Scientist: The target is 7-cyano-7-deazaguanine synthase from Burkholderia: MTEPSKDARSPVLLLAGGGIDSTLCMHHFCEAQLQFRALHFDYGQQASRLEWEAVKATSKHFGGIATQVKIASSQTFFPGEVIGRNAAFIFLALMHLAPPERLICIGIHAGTPFYDCSKPFFESTERLVAEHSDSRVRLIAPLIDYTKPEIVSLLRETGLDLRLTYSCQQGVEGGCGTCHSCLDRRSLGC

The starting design is a 64-residue minibinder: NEDEEDAEEVEVDDPDSEEEGALARVLLTKRARKAVRLFGPKSMTLAVLRIWFPDDFKVISKIN

Here is the predicted structure of the unmutated complex.
Amino acid sequence: MTEPSKDARSPVLLLAGGGIDSTLCMHHFCEAQLQFRALHFDYGQQASRLEWEAVKATSKHFGGIATQVKIASSQTFFPGEVIGRNAAFIFLALMHLAPPERLICIGIHAGTPFYDCSKPFFESTERLVAEHSDSRVRLIAPLIDYTKPEIVSLLRETGLDLRLTYSCQQGVEGGCGTCHSCLDRRSLGC
Amino acid sequence: NEDEEDAEEVEVDDPDSEEEGALARVLLTKRARKAVRLFGPKSMTLAVLRIWFPDDFKVISKIN
Repeated sequence: MTEPSKDARSPVLLLAGGGIDSTLCMHHFCEAQLQFRALHFDYGQQASRLEWEAVKATSKHFGGIATQVKIASSQTFFPGEVIGRNAAFIFLALMHLAPPERLICIGIHAGTPFYDCSKPFFESTERLVAEHSDSRVRLIAPLIDYTKPEIVSLLRETGLDLRLTYSCQQGVEGGCGTCHSCLDRRSLGC
Repeated sequence: NEDEEDAEEVEVDDPDSEEEGALARVLLTKRARKAVRLFGPKSMTLAVLRIWFPDDFKVISKIN
């Protein structure tokens, strides 16, 4: 085992879906010399396998550890928005913290129309996370004020091969080319 | 080296204050300043600084 940081800093638990947003967060942790563990959720989504492969690859690239939680459900989840998904992920992450983890990071940005990516959502949920943990655990959203083009630009400046990331909602190798995430990625030159 | 003497004051959120929107003025080492630039002052609150950088900041004053 390598020596832990002399500053005894708490590792961050990063919610990671394999895409550009969480990968930029990994870059920032690496640059700040902060340890992280990536947590991917397999809730039966079509893209789960390729997301997980991307989480492992990007975590390895930035010196983190990749882990996964599987969520059993009798429901079928189709590509697209799942109402309440980010809230569920945050509270599942709270349940899966390993000592000495005290920070949960989510790579949302407010440029999307979804409530669970918004500033009001973040502020309310951060309060709830702190309240549930007697203020021992805090939620951070470092990208909340960024646009998607800014996030892509910043990640490109790192020199990372963006093919290590995965964004397609349908689970197609190389992307399906037709889902919202693939179209968004293409419009940004990814 | 010289960077240890170039501490700068920064305002960060104090989420544990009774006052809504409360701020704290903190003196940060070079290391903590880099983290504030990377993660932003909304994420690098006083509470987060205490967790990640407990030895890299000093509270100067609290602001309503």

What is the site like?

Colleague: The target offers a hydrophobic patch, including F29, L34, L103, I140 and P142, bordered by charged residues such as E31 and R138. The binder covers it with two helices and nearby loops. All structures and binding effects here are computed estimates, untested by experiment.

Scientist: The binder's R31, in its first helix, forms a salt bridge with target D7 and lies against the like-charged R9. How does R31L affect recognition?

Colleague: Predicted recognition suffers badly, and no reliable pose emerges. Leucine cannot pair with D7 and probably suits this charged edge poorly. The starting sequence remains the working design.

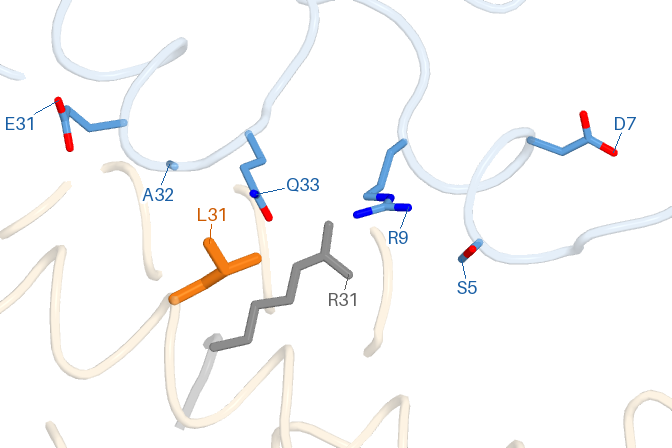
R31L near target D7 and R9, with the old side chain gray, the new one orange and target residues blue. The close-ups each come from a single predicted structure, whose polar contacts are dashed; the text goes by what most predictions agree on, which may be fewer bonds.

Scientist: In the second helix, I51 rests against target R102 and L103. Which way does I51Y shift affinity?

Colleague: Downward, in the prediction. Tyrosine hydrogen-bonds to the target's P100 backbone but leaves L103, and binder residues 31, 47 and 52 lose contacts. The larger ring may disturb how the helix sits.

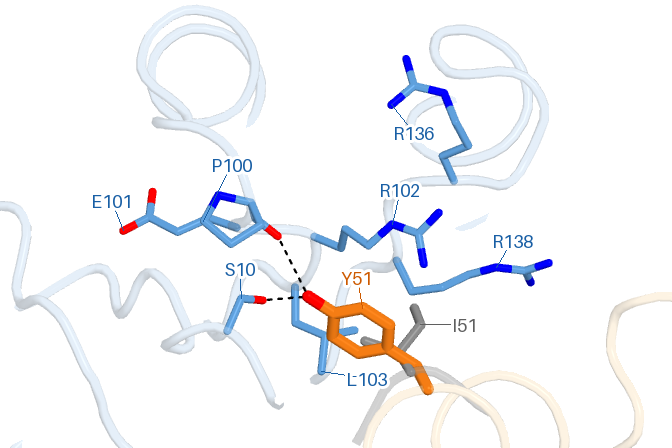
I51Y with target P100, R102 and L103.

Scientist: F39, on the first helix, nestles among target H28, F29, A32, L34 and P142. Is F39Y beneficial, detrimental or neutral?

Colleague: Strongly detrimental, as modelled. Tyrosine gains a hydrogen bond to the F29 backbone but loses A32 and L34, while the binder's L38 slips off E31 and A32. The pocket seems to accommodate the added hydroxyl poorly.

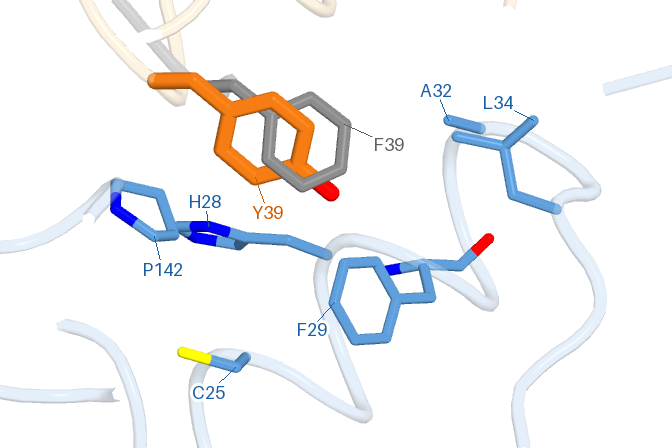
F39Y among target H28, F29, A32, L34 and P142.

Scientist: Loop residue S43 touches target I140 and hydrogen-bonds to the A141 backbone. W52, in the second helix, contacts V12, F29, L34, L103 and I140, with hydrogen bonds to R9 and S10. Tighter or looser after S43A with W52P?

Colleague: Much looser is the prediction, with no dependable pose. Alanine lacks serine's hydroxyl and proline can disrupt a helix, so either could be responsible.

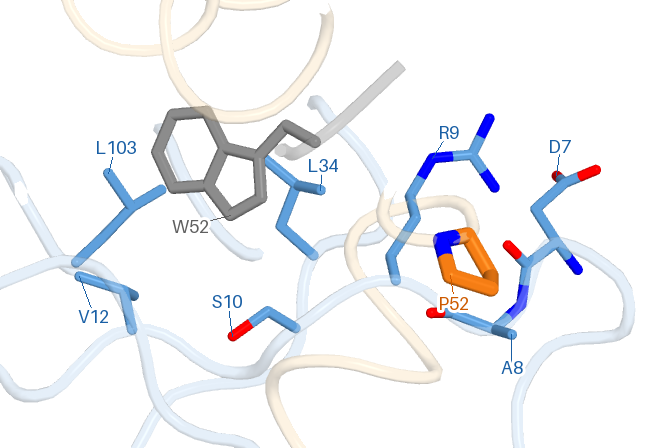
W52P laid onto the working design's pose, near target V12, L34 and L103.

Scientist: Another design pairs F39M, in the H28 and F29 pocket, with D56W, at a loop aspartate that pairs with target R9 and sits near D7. Stronger binder, weaker binder or no change?

Colleague: A far weaker predicted binder, again without a trustworthy pose. It gives up both an aromatic ring in the pocket and a salt bridge, and their effects can't be separated.

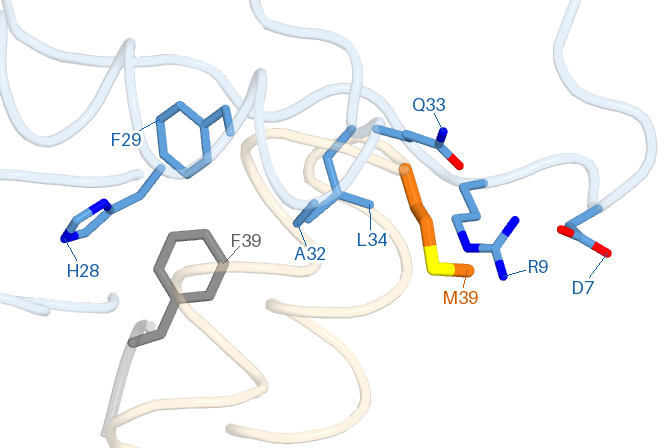
F39M laid onto the working design's pose, near target H28, F29 and L34.

Scientist: Back to I51, against target R102 and L103. What does I51L do to recognition?

Colleague: Predicted recognition suffers. Leucine keeps both neighbours and adds R138, so the contacts don't explain the decline.

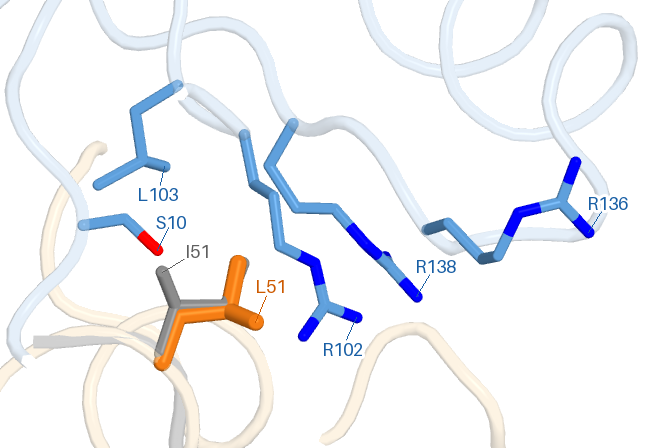
I51L beside target R102, L103 and R138.

Scientist: Which direction does affinity take with F39W, in the pocket running from target H28 to P142?

Colleague: It likely drops. Tryptophan hydrogen-bonds to H28 but loses A32. The binder's L38 gains a backbone hydrogen bond to Y146 yet leaves E31 and A32, and S43 leaves I140. The bigger ring probably displaces its neighbours.

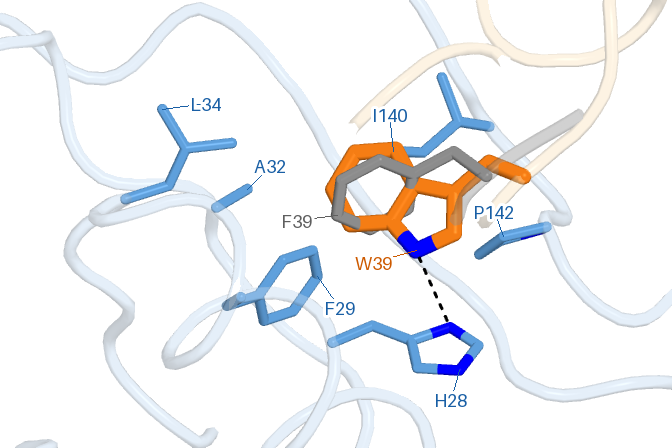
F39W among target H28, F29, L34 and P142.

Scientist: S61, in a binder strand, has no lasting contact with the target. Which label fits S61R?

Colleague: Beneficial, by prediction, and this becomes the working design. Arginine makes no lasting contact either. Elsewhere, binder K42 gains target D145, V48 gains R138, and R31 moves clear of the like-charged R9, though W52 loses its bond to S10. The benefit may be indirect, through the binder's fold or overall charge.

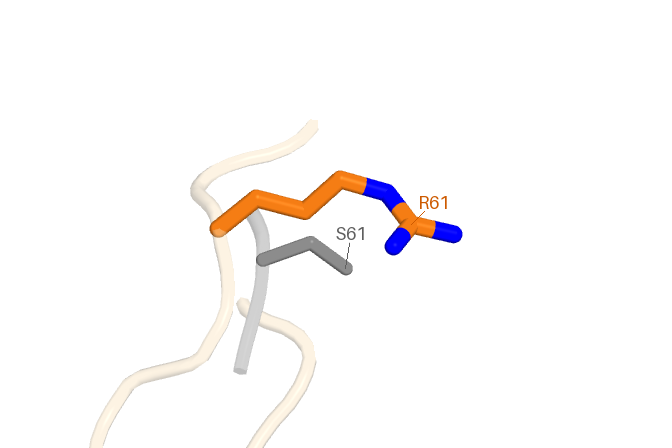
S61R, with no target residue close enough to be drawn.

Scientist: Loop residue K42 now lies against target I144 and D145, and A47, in the second helix, against R138. Tighter or looser with K42Y and A47D?

Colleague: Much looser, as computed. Tyrosine trades D145 for K119, F122 and E123, hydrogen-bonding to the last. Aspartate forms a salt bridge with R138, while binder V48 loses that arginine. The new polar bonds apparently don't cover the cost, which could come from either substitution.

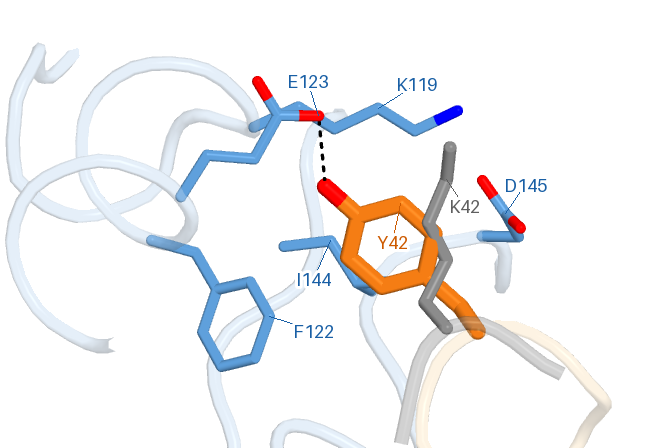
K42Y with target K119, F122, E123, I144 and D145.

Scientist: Next is K42M, at that lysine by I144 and D145, with F53H, where a loop phenylalanine touches target L34. Which bin: stronger, weaker or unchanged?

Colleague: Much weaker, the prediction says. Methionine leaves D145 for K119, F122 and E123, and histidine makes no steady contact. Losing the positive charge near D145 or the hydrophobic cover on L34 could each matter.

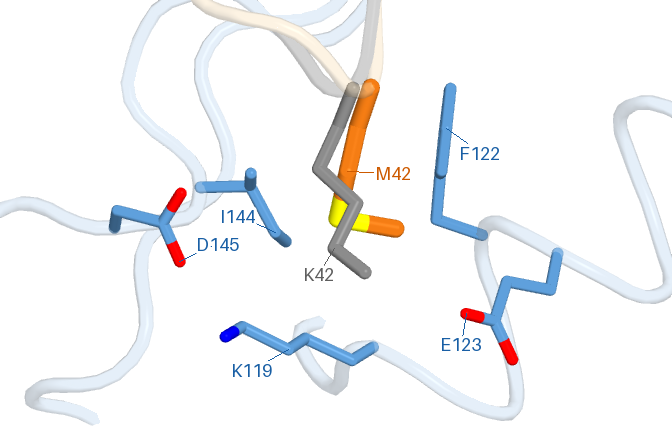
K42M with target K119, F122, E123, I144 and D145.

Scientist: With S61R in place, I51 touches target R102, L103 and R138. How does I51L affect recognition here?

Colleague: Predicted recognition looks essentially the same. Leucine loses L103, and binder K42 loses D145. Its effect may depend on the surrounding sequence, but it helps in neither design, so isoleucine stays.

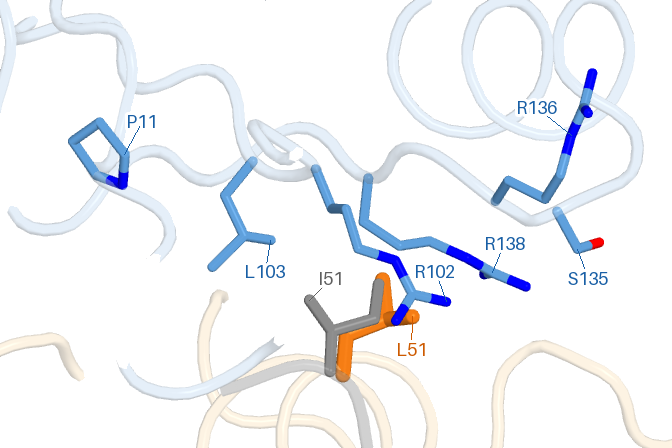
I51L near target R102, L103 and R138.

Scientist: K34, in the first helix, lies along target E31 and hydrogen-bonds to its backbone, while S43 holds I140 and A141. Where does affinity go with K34R and S43P?

Colleague: Sharply downward, as modelled. Arginine keeps the backbone bond and forms a salt bridge with E31. Proline loses I140 and A141, touching P142 instead, and binder F39 comes away from A32 and L34. I suspect the proline, though neither substitution appears alone.

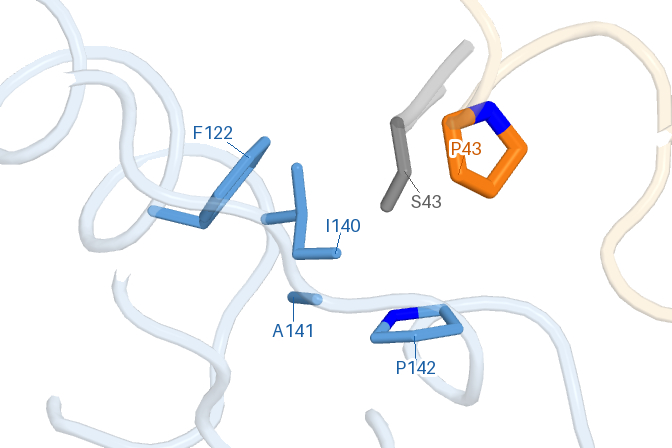
S43P near target I140, A141 and P142.

Scientist: W52 now spreads across target P11, V12, F29, L34, L103 and I140. Beneficial, detrimental or neutral for W52T?

Colleague: Neutral in the prediction, so it isn't kept. Threonine retains only L34, but binder F39 reaches I140 and P15 settles against R138, perhaps compensating. For all its contacts, tryptophan appears dispensable.

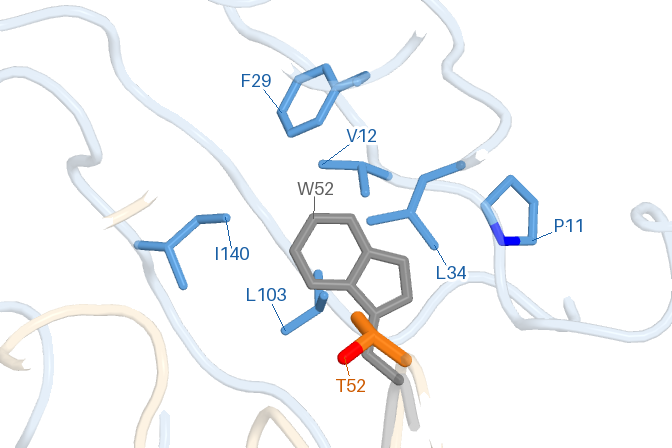
W52T with target V12, F29, L34, L103 and I140.

Scientist: What about A47D alone, replacing the alanine against target R138? Tighter or looser?

Colleague: Far looser, by prediction. The salt bridge with R138 forms, but binder K42 loses D145 and S43 loses I140. The binder's D16 pairs with R138 from the start, so another carboxylate may add little while being costly to bury. This substitution could by itself account for the decline seen with K42Y.

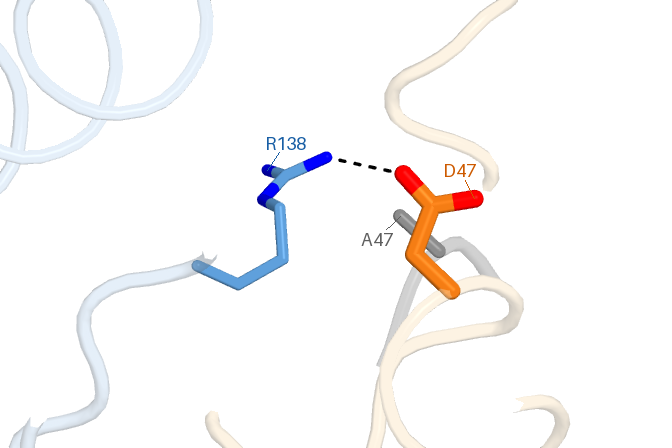
A47D beside target R138.

Scientist: Sort F39G, at the phenylalanine among target H28, F29, A32, L34 and P142: stronger, weaker or no change?

Colleague: A much weaker binder is expected. Glycine only grazes A141 and P142, and binder L38 loses E31 and A32. It probably leaves the pocket empty and may loosen the helix. Since larger rings also fare worse, phenylalanine seems to be the best fit.

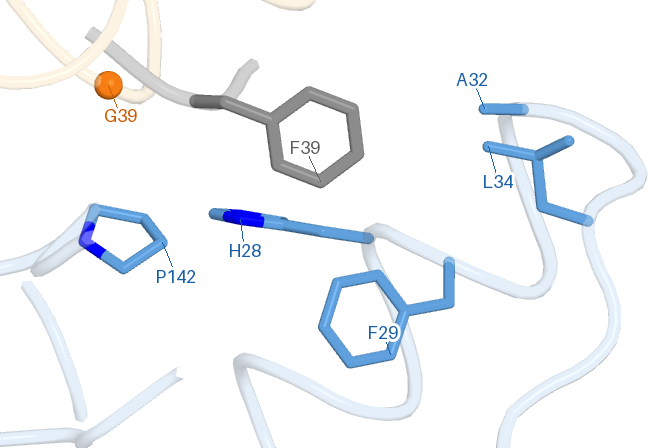
F39G with target H28, F29, A32, L34 and P142.

Scientist: Loop residue P15 just brushes target R138, and L38, in the first helix, contacts H28, E31 and A32. How is recognition with P15F and L38F?

Colleague: It suffers greatly in the prediction. F15 lies against target E123 and E126, and F38 loses A32. Binder F39, S43 and V48 also lose contacts, and R31 is near R9 again. The added bulk may shift the binder, but neither ring can be singled out.

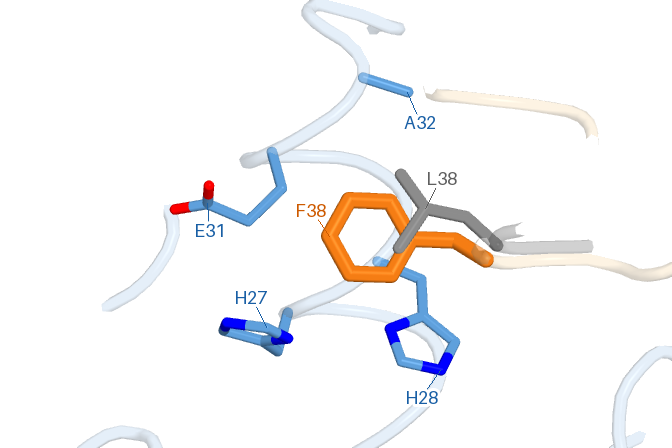
L38F beside target H28, E31 and A32.

Scientist: P41, in a loop, has no steady target contact, while W52 covers the patch around L34 and L103. Which way does affinity move with P41K and W52L?

Colleague: Upward; affinity likely rises, and this becomes the working design. Lysine makes no steady contact, and leucine keeps only L34 and L103. Binder I51 gains P11, P15 rests on R138, and R31 hydrogen-bonds to the Q33 backbone, although F39 loses A32. A compact hydrophobic residue may let the helix settle, or lysine may help through loop shape or charge. The credit can't be divided.

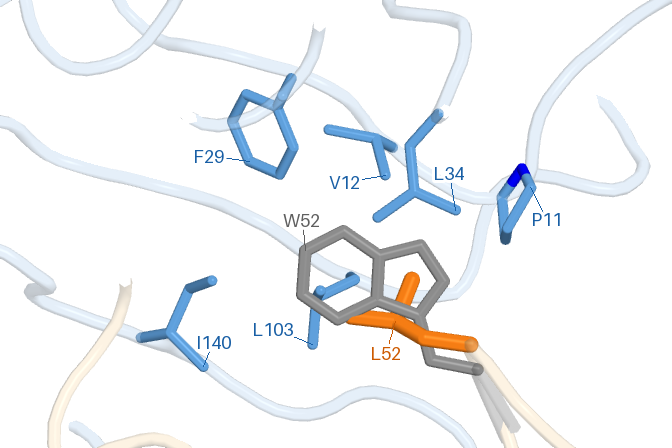
W52L with target P11, V12, F29, L34, L103 and I140.

Scientist: Which design comes out best overall?

Colleague: The one carrying P41K, W52L and S61R. It is predicted to bind far better than the start, with a confidently modelled interface.

Its sequence is: NEDEEDAEEVEVDDPDSEEEGALARVLLTKRARKAVRLFGKKSMTLAVLRILFPDDFKVIRKIN

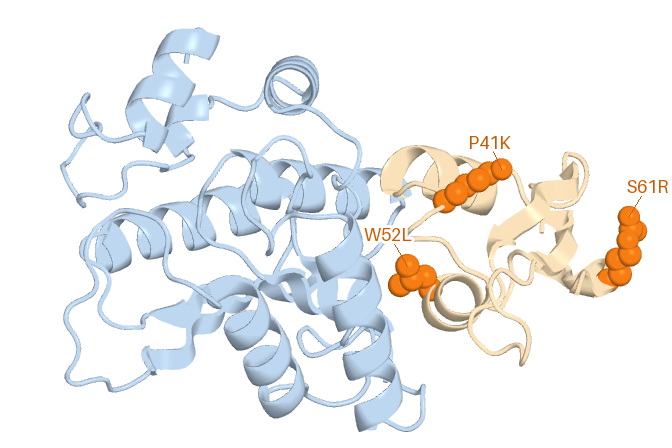
The final complex, with the target pale blue, the binder pale orange and side chains that differ from the start as orange spheres.

Scientist: So what does this target want from a binder?

Colleague: The predictions favor phenylalanine at binder position 39, in the pocket of target H28, F29, L34 and P142, with L38 beside it. Along the second helix they favor compact nonpolar residues, A47, V48, I51 and L52, over target L103, I140 and R138, followed by F53 on L34.

Around that core, the best model has binder D16 paired with R138, K34 with E31 and K42 with D145, while R31 and S43 hydrogen-bond to the target backbone. Apart from R31, these positions either go unchanged or vary only alongside another substitution, so their individual importance is less certain. Arginine at 61 is favored without direct contact, and lysine at 41 may help too.

The predictions argue against leucine at 31, tyrosine, tryptophan or glycine at 39, aspartate at 47 and tyrosine at 51, and more tentatively against proline at 43 or 52. An extra hydrogen bond or salt bridge doesn't appear to pay here when it disturbs the surrounding packing.